Designing a minibinder against a Nostoc CopG domain protein

The binder covers a largely helical surface of the ribbon-helix-helix protein CopG domain-containing protein from Nostoc. Most of this surface lies on the target's C-terminal helix, where leucines and alanines run between charged side chains, and the rest is a small patch near the N-terminus.

Target sequence: MKSKESISYNTDPATMSSAVIAATAMGVSIEEIVRRAIREFASSLQSETRNCKEGRSKATTVYIYDEPTKRILQDTVTRTHLTKSTVVHKCLKKYLECYKLQIKQELEMLKDRLDRAAEVLAA

Starting binder, 88 residues: DDDKDDILLLLKFLRKIVDILMNMVDGNNKDGFEEKVKDEIKDFIKKVPKSNSKKIIYKFLDEFAEEASSGVKNFIKKVIKYVEKKLK

Predicted starting complex, target first:
């Protein structure tokens, strides 16, 4: 049986707010946003020698249950010597920046639907 | 008639919430996001005098703060479907 892995990570409040908004716009959980971010961006991470926890006051938990994502995460930790928390944080930031326009487009579509519904109702 | 006006106010409120979310994505106004949402909720409650509307909004806010992001999109989708049903 597959085992679920619980990963605690720290990030900054603005990044967490953006993750909430991205999940809202795309109709998925924050956990799915995090899993997508790991799958797409973990390979781009490099080793670092500095503490990157400054401003990362927001602690949360993600559950990873698929073997490919668990493997990518562990391989990335081994390769970069970063903690799992730092890998998640950095992948999430990269994801949110990369998909900024798509997130905006989804919100714009919701806005347009709300506007049209209001126009029809007011007529 | 009264239902129509209240639903219209709710749609305009949701529209303002979406604007706040879009501004956050653009990196504008990174501080005060939650305060702006609270201000819009207060304004909506002032305009919709029924206690049930207040109850529903407060309950939704509590769930949003704890349950994460998908709740807002599902809430908006439910409101849109409800309005579509009422229109003929």
């Amino acid at each position: 049986m597959k085992s679920k892995e619980s990963i605690s990570y720290n990030t900054d409040p603005a990044t967490m707010s953006s993750a909430v908004i991205a999940a809202t716009a795309m109709g998925v959980s924050i956990e799915e946003i995090v899993r997508r971010a790991i799958r797409e961006f973990a390979s781009s991470l490099q080793s670092e020698t500095r503490n990157c926890k400054e401003g990362r006051s927001k602690a949360t938990t993600v559950y990873i249950y698929d073997e490919p994502t668990k493997r990518i995460l562990q391989d990335t930790v081994t390769r970069t010597h970063l903690t799992k928390s730092t890998v998640v944080h950095k992948c999430l930031k990269k994801y949110l920046e990369c998909y900024k326009l798509q997130i905006k487009q989804e919100l714009e579509m919701l806005k347009d639907r709300l506007d049209r519904a209001a126009e029809v109702l007011a007529a | 008639d009264d239902d129509k006006d209240d639903i219209l106010l709710l749609l305009k409120f949701l529209r303002k919430i979406v604007d706040i979310l879009m501004n956050m994505v653009d990196g504008n106004n990174k501080d005060g996001f939650e305060e702006k949402v609270k201000d819009e909720i207060k304004d909506f409650i002032k305009k919709v005098p029924k206690s049930n509307s207040k109850k529903i909004i407060y309950k939704f806010l509590d769930e949003f703060a704890e349950e994460a992001s998908s709740g807002v999109k599902n809430f908006i989708k439910k409101v849109i479907k409800y309005v579509e049903k009422k229109l003929k």

Every structure and outcome here is computed, so a design's rank reflects a predicted interface and no laboratory measurement. Each design is made from, and compared with, the best one so far, called the baseline. Edits always name binder residues.

1. What does Lys4Ala/Arg15His do in the binder's first helix? The design ranks worse. Lys4 lies against target Leu121 and Ala122 and hydrogen-bonds to the Leu121 backbone, while alanine only grazes Leu121. His15 still meets target Lys111 but lacks arginine's salt bridge to target Asp115. Both side chains lose reach, and either loss could outweigh the contacts gained elsewhere.

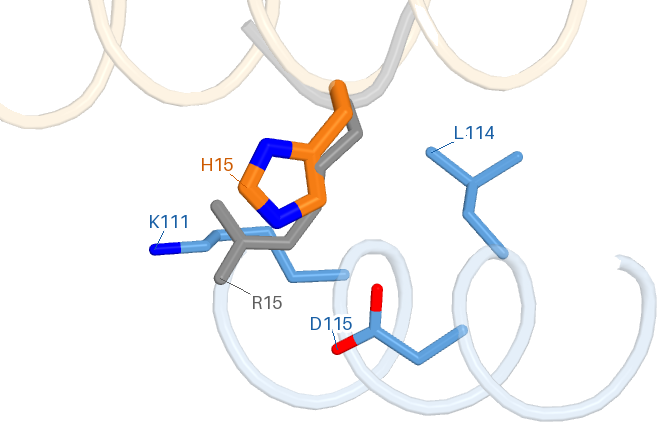
Arg15His beside target Lys111, Leu114 and Asp115, with the old side chain gray, the new one orange and target residues blue. These views use one predicted model apiece and draw its polar contacts as dashes; some don't hold up in repeat predictions, and the text doesn't count them.

2. How does the same helix respond to Leu14Trp/Arg15Pro? It yields a design that ranks far worse and cannot be placed reliably. In the baseline, Leu14 rests on target Leu114 and Arg15 pairs with target Asp115. Tryptophan may crowd the interface, and proline, lacking a backbone NH, may break the helix.

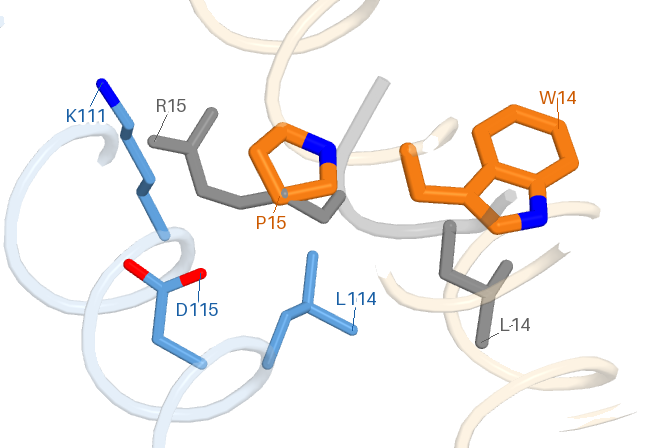
Leu14Trp and Arg15Pro near target Lys111, Leu114 and Asp115.

3. What follows from Val18Leu/Asn28Asp? This design ranks better and becomes the baseline. Val18 contacts target Leu107 and Lys111; in a shifted pose, the longer leucine meets target Leu110, Lys111 and Leu114. In the following loop, Asn28 has no stable partner, whereas aspartate hydrogen-bonds to target Ser17 and Ser18 and forms a salt bridge with target Lys100. Binder Asp19 also pairs with target Lys111. Fuller hydrophobic packing and a well-placed negative charge are both plausible causes.

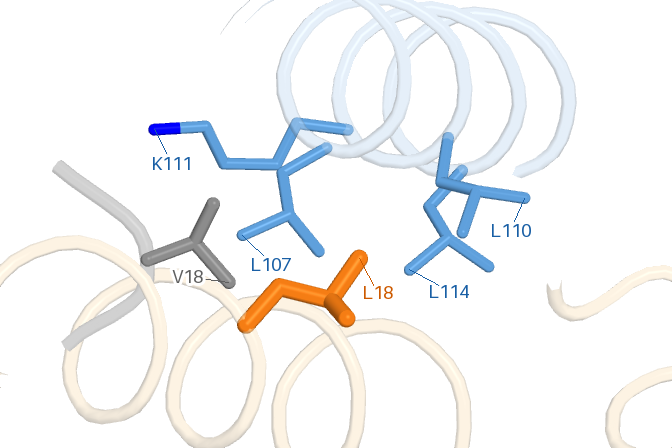
Val18Leu among target Leu107, Leu110, Lys111 and Leu114.

4. How does Ile7Val/Leu21Pro fare? Far worse, with no dependable pose to examine. Ile7 normally covers target Leu121, and Leu21 covers target Leu107. Valine is only a little smaller than isoleucine, so the likelier cause is proline, which removes a leucine and may kink the first helix.

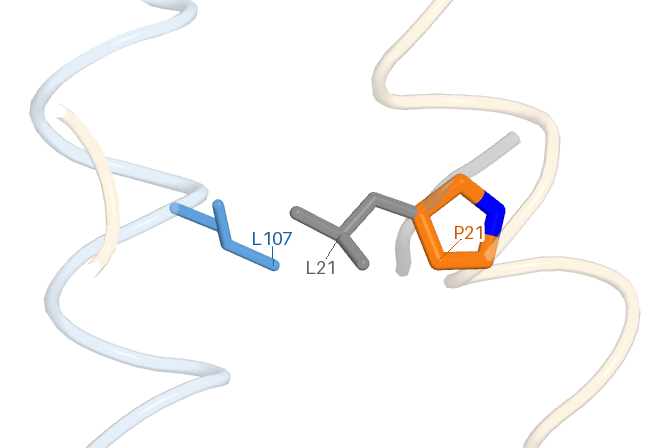
Leu21Pro, overlaid on the baseline pose, beside target Leu107.

5. What happens with Asn74Ala/Phe75Val, early in the binder's fourth helix? The design ranks better, and both edits are carried forward. Asn74 hydrogen-bonds to the backbone of target Thr24 and Ala25 and touches target Met26 and Gly27; alanine keeps just the Met26 contact. Val75 retains phenylalanine's backbone hydrogen bond with target Ala25 and now also nestles against that residue. Smaller side chains may sit more comfortably here, though the contacts alone do not explain the gain.

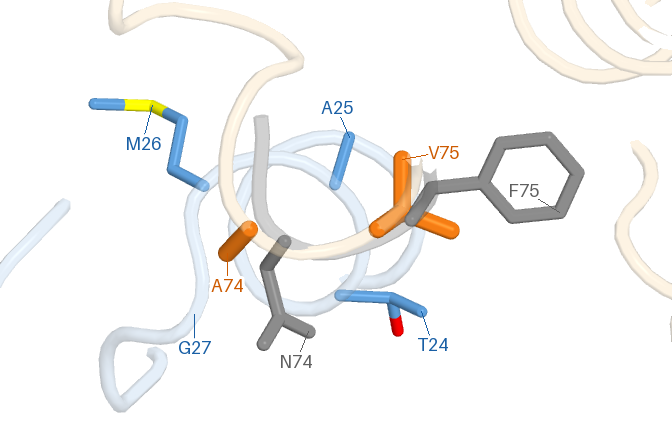
Asn74Ala and Phe75Val beside target Thr24, Ala25, Met26 and Gly27.

6. Where does Leu18Tyr/Asp19Tyr rank? It ranks far worse, and its position on the target is uncertain. The edits replace the leucine lodged among target Leu110, Lys111 and Leu114 and the aspartate paired with target Lys111. Neighbouring aromatic rings may be too bulky, and neither supplies a negative charge.

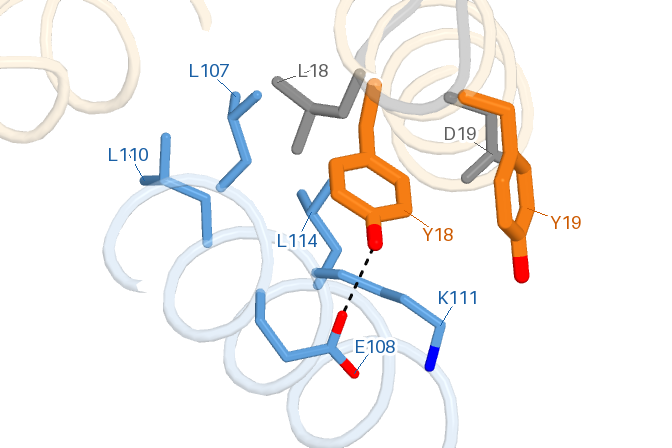
Leu18Tyr and Asp19Tyr near target Leu107, Glu108, Leu110, Lys111 and Leu114.

7. What comes of Leu21Arg/Phe60Leu? The result is a far worse rank. Arg21 still lies on target Leu107, as leucine does, but brings a charge to a hydrophobic spot. In the third helix, Phe60 only brushes target Leu114, and leucine has no stable contact. The binder also loses contacts with target Ile21, Tyr99 and Ile103. Burying arginine is probably costly, although the smaller residue at 60 could disturb the binder's core.

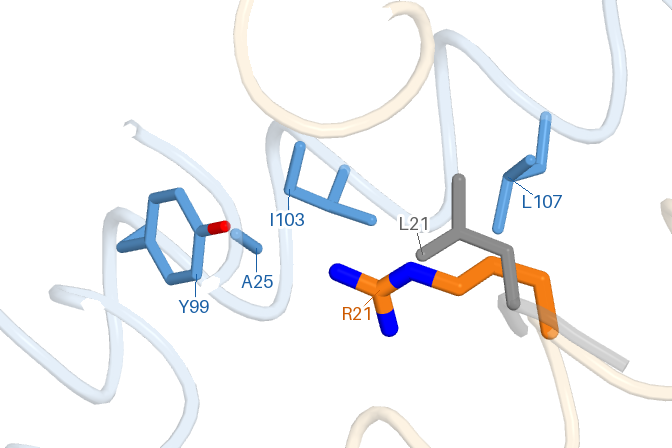
Leu21Arg near target Ala25, Tyr99, Ile103 and Leu107.

8. How does Met22Glu/Gly71Leu compare with the baseline? It ranks worse. Met22 spreads across target Lys104, Leu107 and Glu108; glutamate keeps only Leu107 and adds a salt bridge to target Lys111. Gly71, in the loop before the fourth helix, makes a backbone hydrogen bond to target Tyr99, while Leu71 leans on target Ala25 instead. Binder Ala74 and Val75 lose their contact with target Met26 and hydrogen bond to target Ala25, respectively. The new charge pair apparently cannot offset these losses.

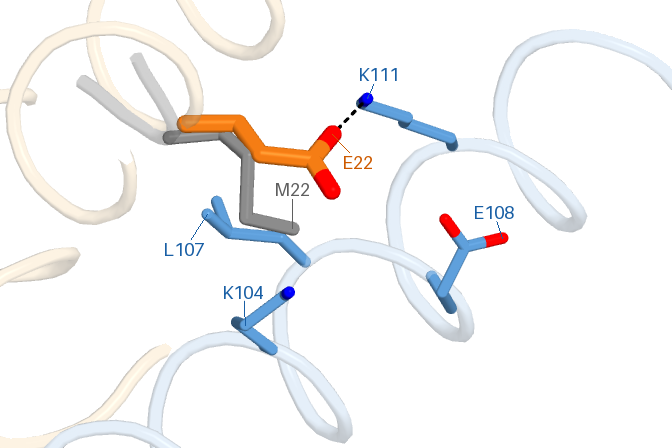
Met22Glu among target Lys104, Leu107, Glu108 and Lys111.

9. What is the effect of the loop edits Lys30Leu/Val72Leu? The design ranks better and takes over as the baseline. Leu30 touches target Ile21 just as lysine does, but without a charge beside that nonpolar residue. Val72 reaches only target Ile103, whereas leucine extends to target Glu106 and Leu107 too. Both changes suit a hydrophobic surface, and their contributions cannot be separated.

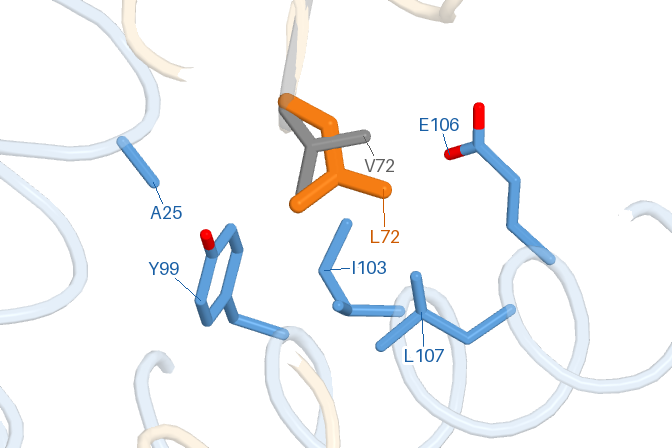
Val72Leu near target Ala25, Tyr99, Ile103, Glu106 and Leu107.

10. What does Lys38Glu/Gly71Leu bring? It brings a worse rank. Position 38, in the second helix, has no lasting target contact with either charge. Leu71 keeps the backbone hydrogen bond to target Tyr99 and adds packing on target Tyr99 and Gln102. These contacts do not account for the drop; loop strain or the charge reversal might.

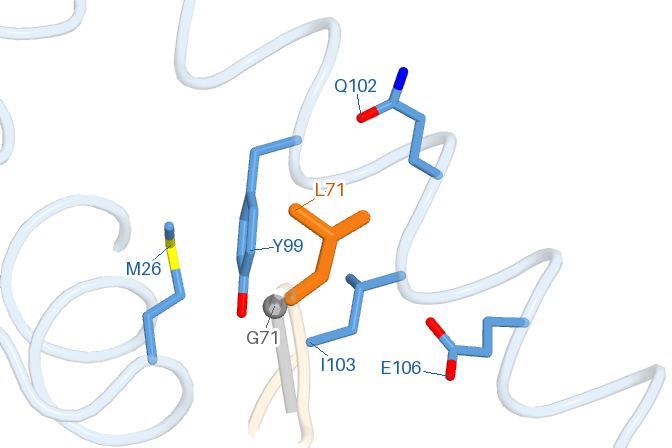
Gly71Leu near target Met26, Tyr99, Gln102, Ile103 and Glu106.

11. How does Ser69Asn/Ala74Gln turn out? Worse than the baseline. Ser69, in the same loop as Gly71, hydrogen-bonds to target Glu106 through both backbone and side chain; asparagine keeps the backbone bond but otherwise just rests against it. Gln74 preserves alanine's contacts with target Ala25 and Met26 and adds target Gly27. The lost serine bond may matter, as may a larger polar residue at 74, which would agree with design 5.

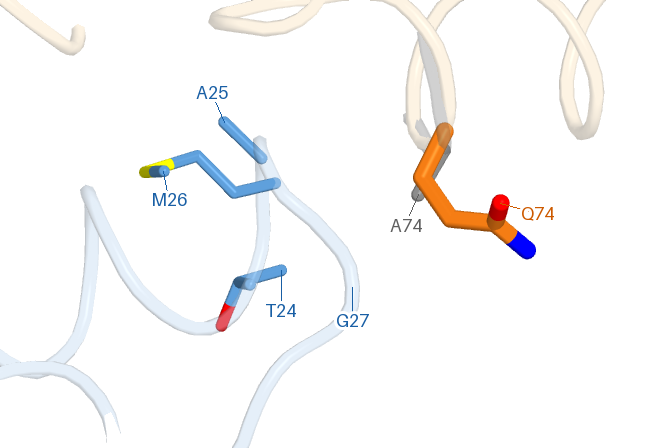
Ala74Gln beside target Thr24, Ala25, Met26 and Gly27.

12. What does Arg15Tyr/Ser70Glu do to the ranking? It leaves it about the same, so neither edit is kept. Tyr15 gives up the salt bridge to target Asp115 but lies across target Lys111, Leu114 and Asp115, and it removes a positive charge next to Lys111. Ser70 skims target Met26, while glutamate pairs with target Arg36. Gains and losses may cancel, which suggests that the arginine's salt bridge is replaceable.

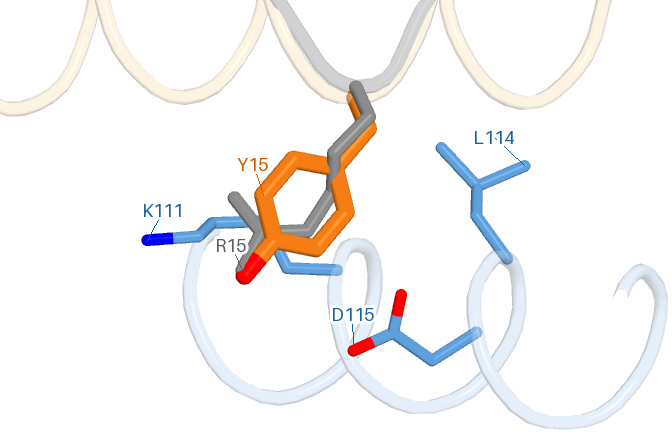
Arg15Tyr beside target Lys111, Leu114 and Asp115.

13. How does Glu67Ser/Gly71Leu perform? It ranks level with the baseline, which stays. In the third helix, Ser67 loses glutamate's salt bridge to target Arg113 and only grazes target Glu106 and Leu110. Leu71 again keeps the bond to target Tyr99 and packs against Tyr99 and Gln102. Leucine can therefore be tolerated here, and the contacts leave the difference from design 10 unexplained.

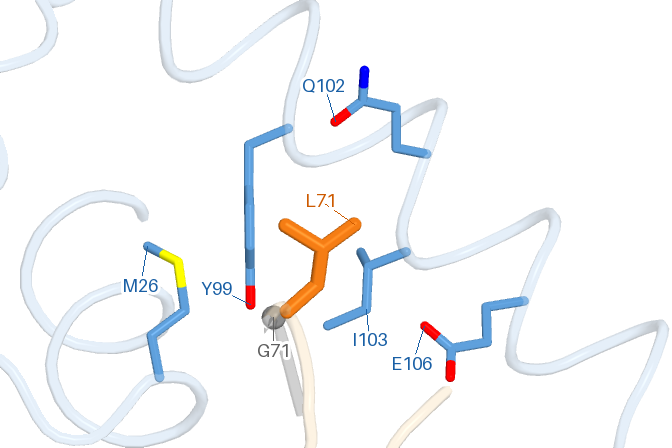
Gly71Leu among target Met26, Tyr99, Gln102, Ile103 and Glu106.

14. What results from Ile7Val/Ile20Leu in the first helix? The rank is essentially unchanged, and the edits are dropped. Valine covers target Leu121 as isoleucine does, and position 20 has no regular target partner before or after. That valine is tolerated strengthens the case against proline in design 4.

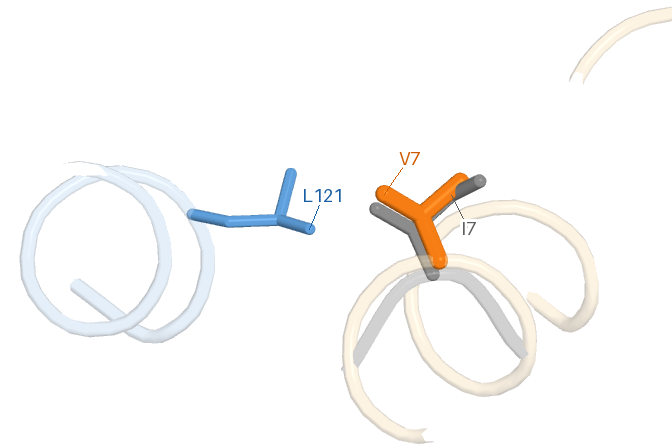
Ile7Val beside target Leu121.

15. What happens when Ser70Glu/Gly71Leu are combined? The design ranks far worse. Glu70 exchanges serine's light touch on target Met26 for one on Ala25, without the salt bridge seen in design 12. Leu71 loses the bond to target Tyr99 and sits on target Ile103, while binder Ala74 and Val75 lose their backbone bonds to target Ala25. Each edit appears in a design that holds its rank, so the loop may be unable to accommodate both together.

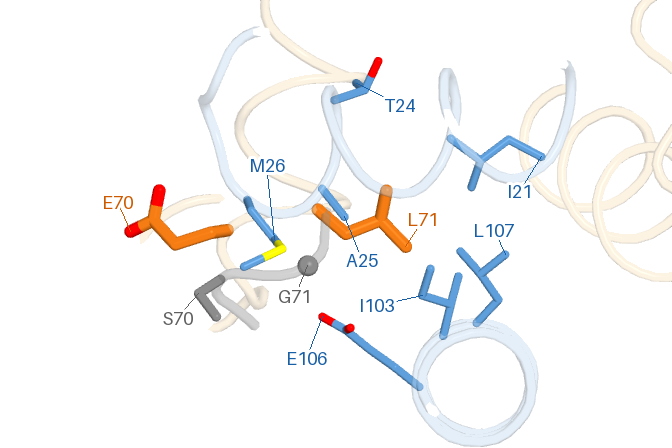
Ser70Glu and Gly71Leu near target Ile21, Thr24, Ala25, Met26, Ile103, Glu106 and Leu107.

16. Where does Gly71Asn/Leu72Pro land? It ranks far worse, in a shifted pose. Asn71 loses glycine's bond to target Tyr99 and only brushes target Val28. Pro72 sits on target Thr24, away from the Ile103, Glu106 and Leu107 patch that leucine covers. Binder Asp28 also loses its bond to target Ser18. Replacing a flexible glycine and adding a rigid proline probably reshapes the loop.

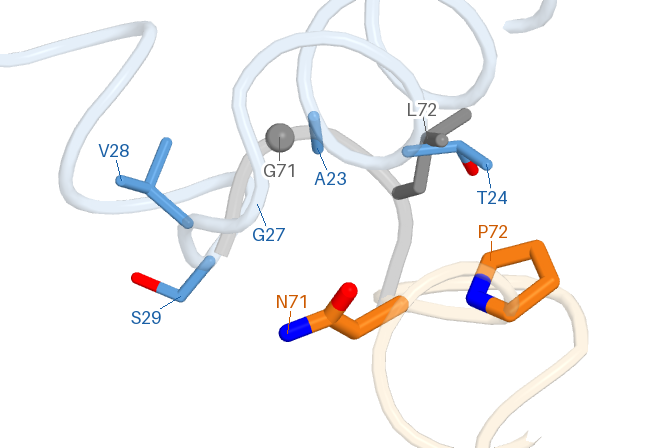
Gly71Asn and Leu72Pro near target Ala23, Thr24, Gly27, Val28 and Ser29, with the baseline binder overlaid on the new pose.

17. How does Glu67Ser/Leu72Pro rank? Far worse, and the pose moves. Ser67 loses the salt bridge to target Arg113 and finds no steady replacement. Pro72 leaves leucine's patch around target Ile103 and makes only glancing contact with target Thr24. Since design 13 tolerates Glu67Ser, the proline shared with design 16 is the likely cause.

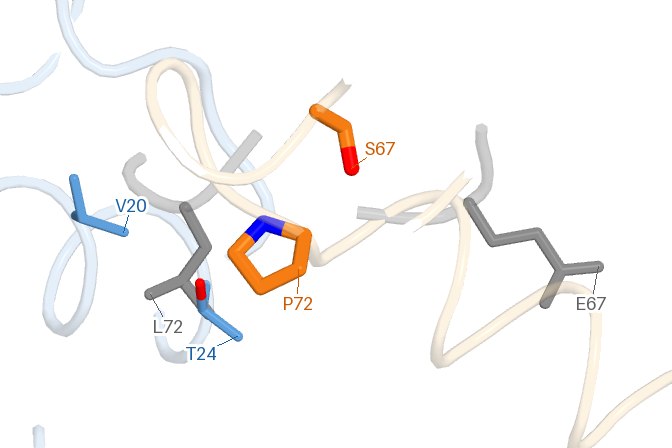
Glu67Ser and Leu72Pro, with target Val20 and Thr24 drawn and the baseline binder overlaid on the new pose.

18. What difference does Asp26Met/Asn29His make? Next to none in rank, so the baseline stands. At the end of the first helix, Asp26 forms a salt bridge with target Lys104, whereas methionine lies along target Lys100 and Lys104. Loop position 29 just skims target Ile21 either way. Packing on the lysines' hydrocarbon stems may substitute for the charge pair.

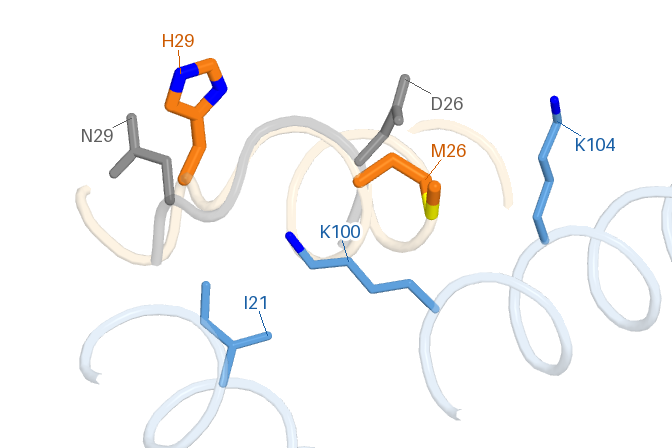
Asp26Met and Asn29His near target Ile21, Lys100 and Lys104.

19. What is the outcome of Ile7Val/Leu11Tyr? The design ranks far worse. Val7 still covers target Leu121, and Tyr11 adds target Leu114 to leucine's contacts with Ala117 and Ala118. Farther away, however, binder Gly71 loses its bond to target Tyr99, and binder Ala74 lets go of target Ala25 and Met26. With valine tolerated in design 14, the likely explanation is that tyrosine's bulk unsettles the fit.

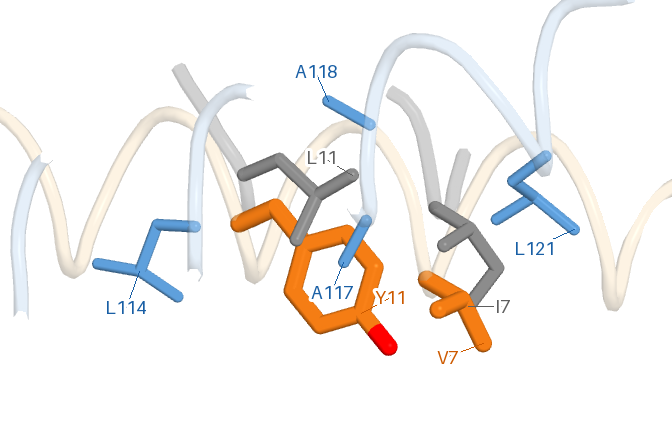
Ile7Val and Leu11Tyr near target Leu114, Ala117, Ala118 and Leu121.

The best overall is design 9, which carries Val18Leu/Asn28Asp/Lys30Leu/Val72Leu/Asn74Ala/Phe75Val. It ranks far better than the starting binder, and its interface is predicted with confidence.

Final sequence: DDDKDDILLLLKFLRKILDILMNMVDGDNLDGFEEKVKDEIKDFIKKVPKSNSKKIIYKFLDEFAEEASSGLKAVIKKVIKYVEKKLK

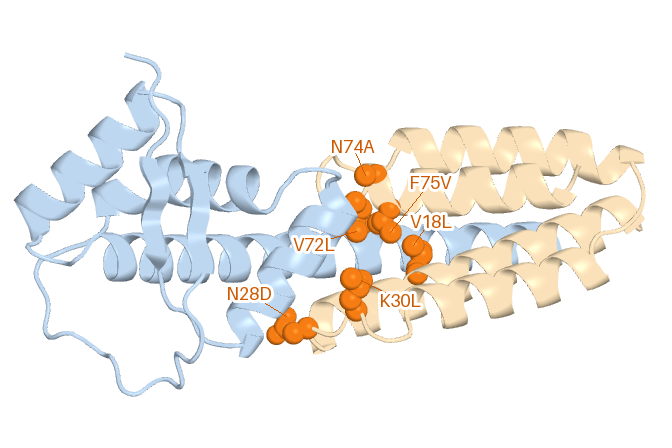
The final complex, with the target pale blue, the binder pale orange and the side chains that differ from the start as orange spheres.

The predictions favor a binder that lays medium-sized nonpolar side chains along the target's C-terminal helix: isoleucine or valine at 7 on target Leu121, leucine at 11 on target Ala117 and Ala118, leucine at 18 against target Leu110 and Leu114, and Leu21 and Met22 on target Leu107. In the loops, they favor leucine at 72 on target Ile103 and Leu107 and leucine at 30 on target Ile21. Small residues at 74 and 75 appear to suit the backbone around target Ala25. Because the edits come in pairs, these individual preferences are inferences.

Around this core, the favored design sets binder Asp19 and Asp28 against target Lys111 and Lys100, Ser69 against target Glu106, and Gly71 against target Tyr99. The salt bridges from binder positions 15, 26 and 67 look replaceable. The predictions argue against proline in the first helix or at 72, large aromatic rings at 11, 14, 18 and 19, a charge at 21 or 22, and larger residues at 70 and 71 together. Extra contact at one position tends not to pay when it costs the binder its modelled backbone hydrogen bonds to target Ala25 and Tyr99.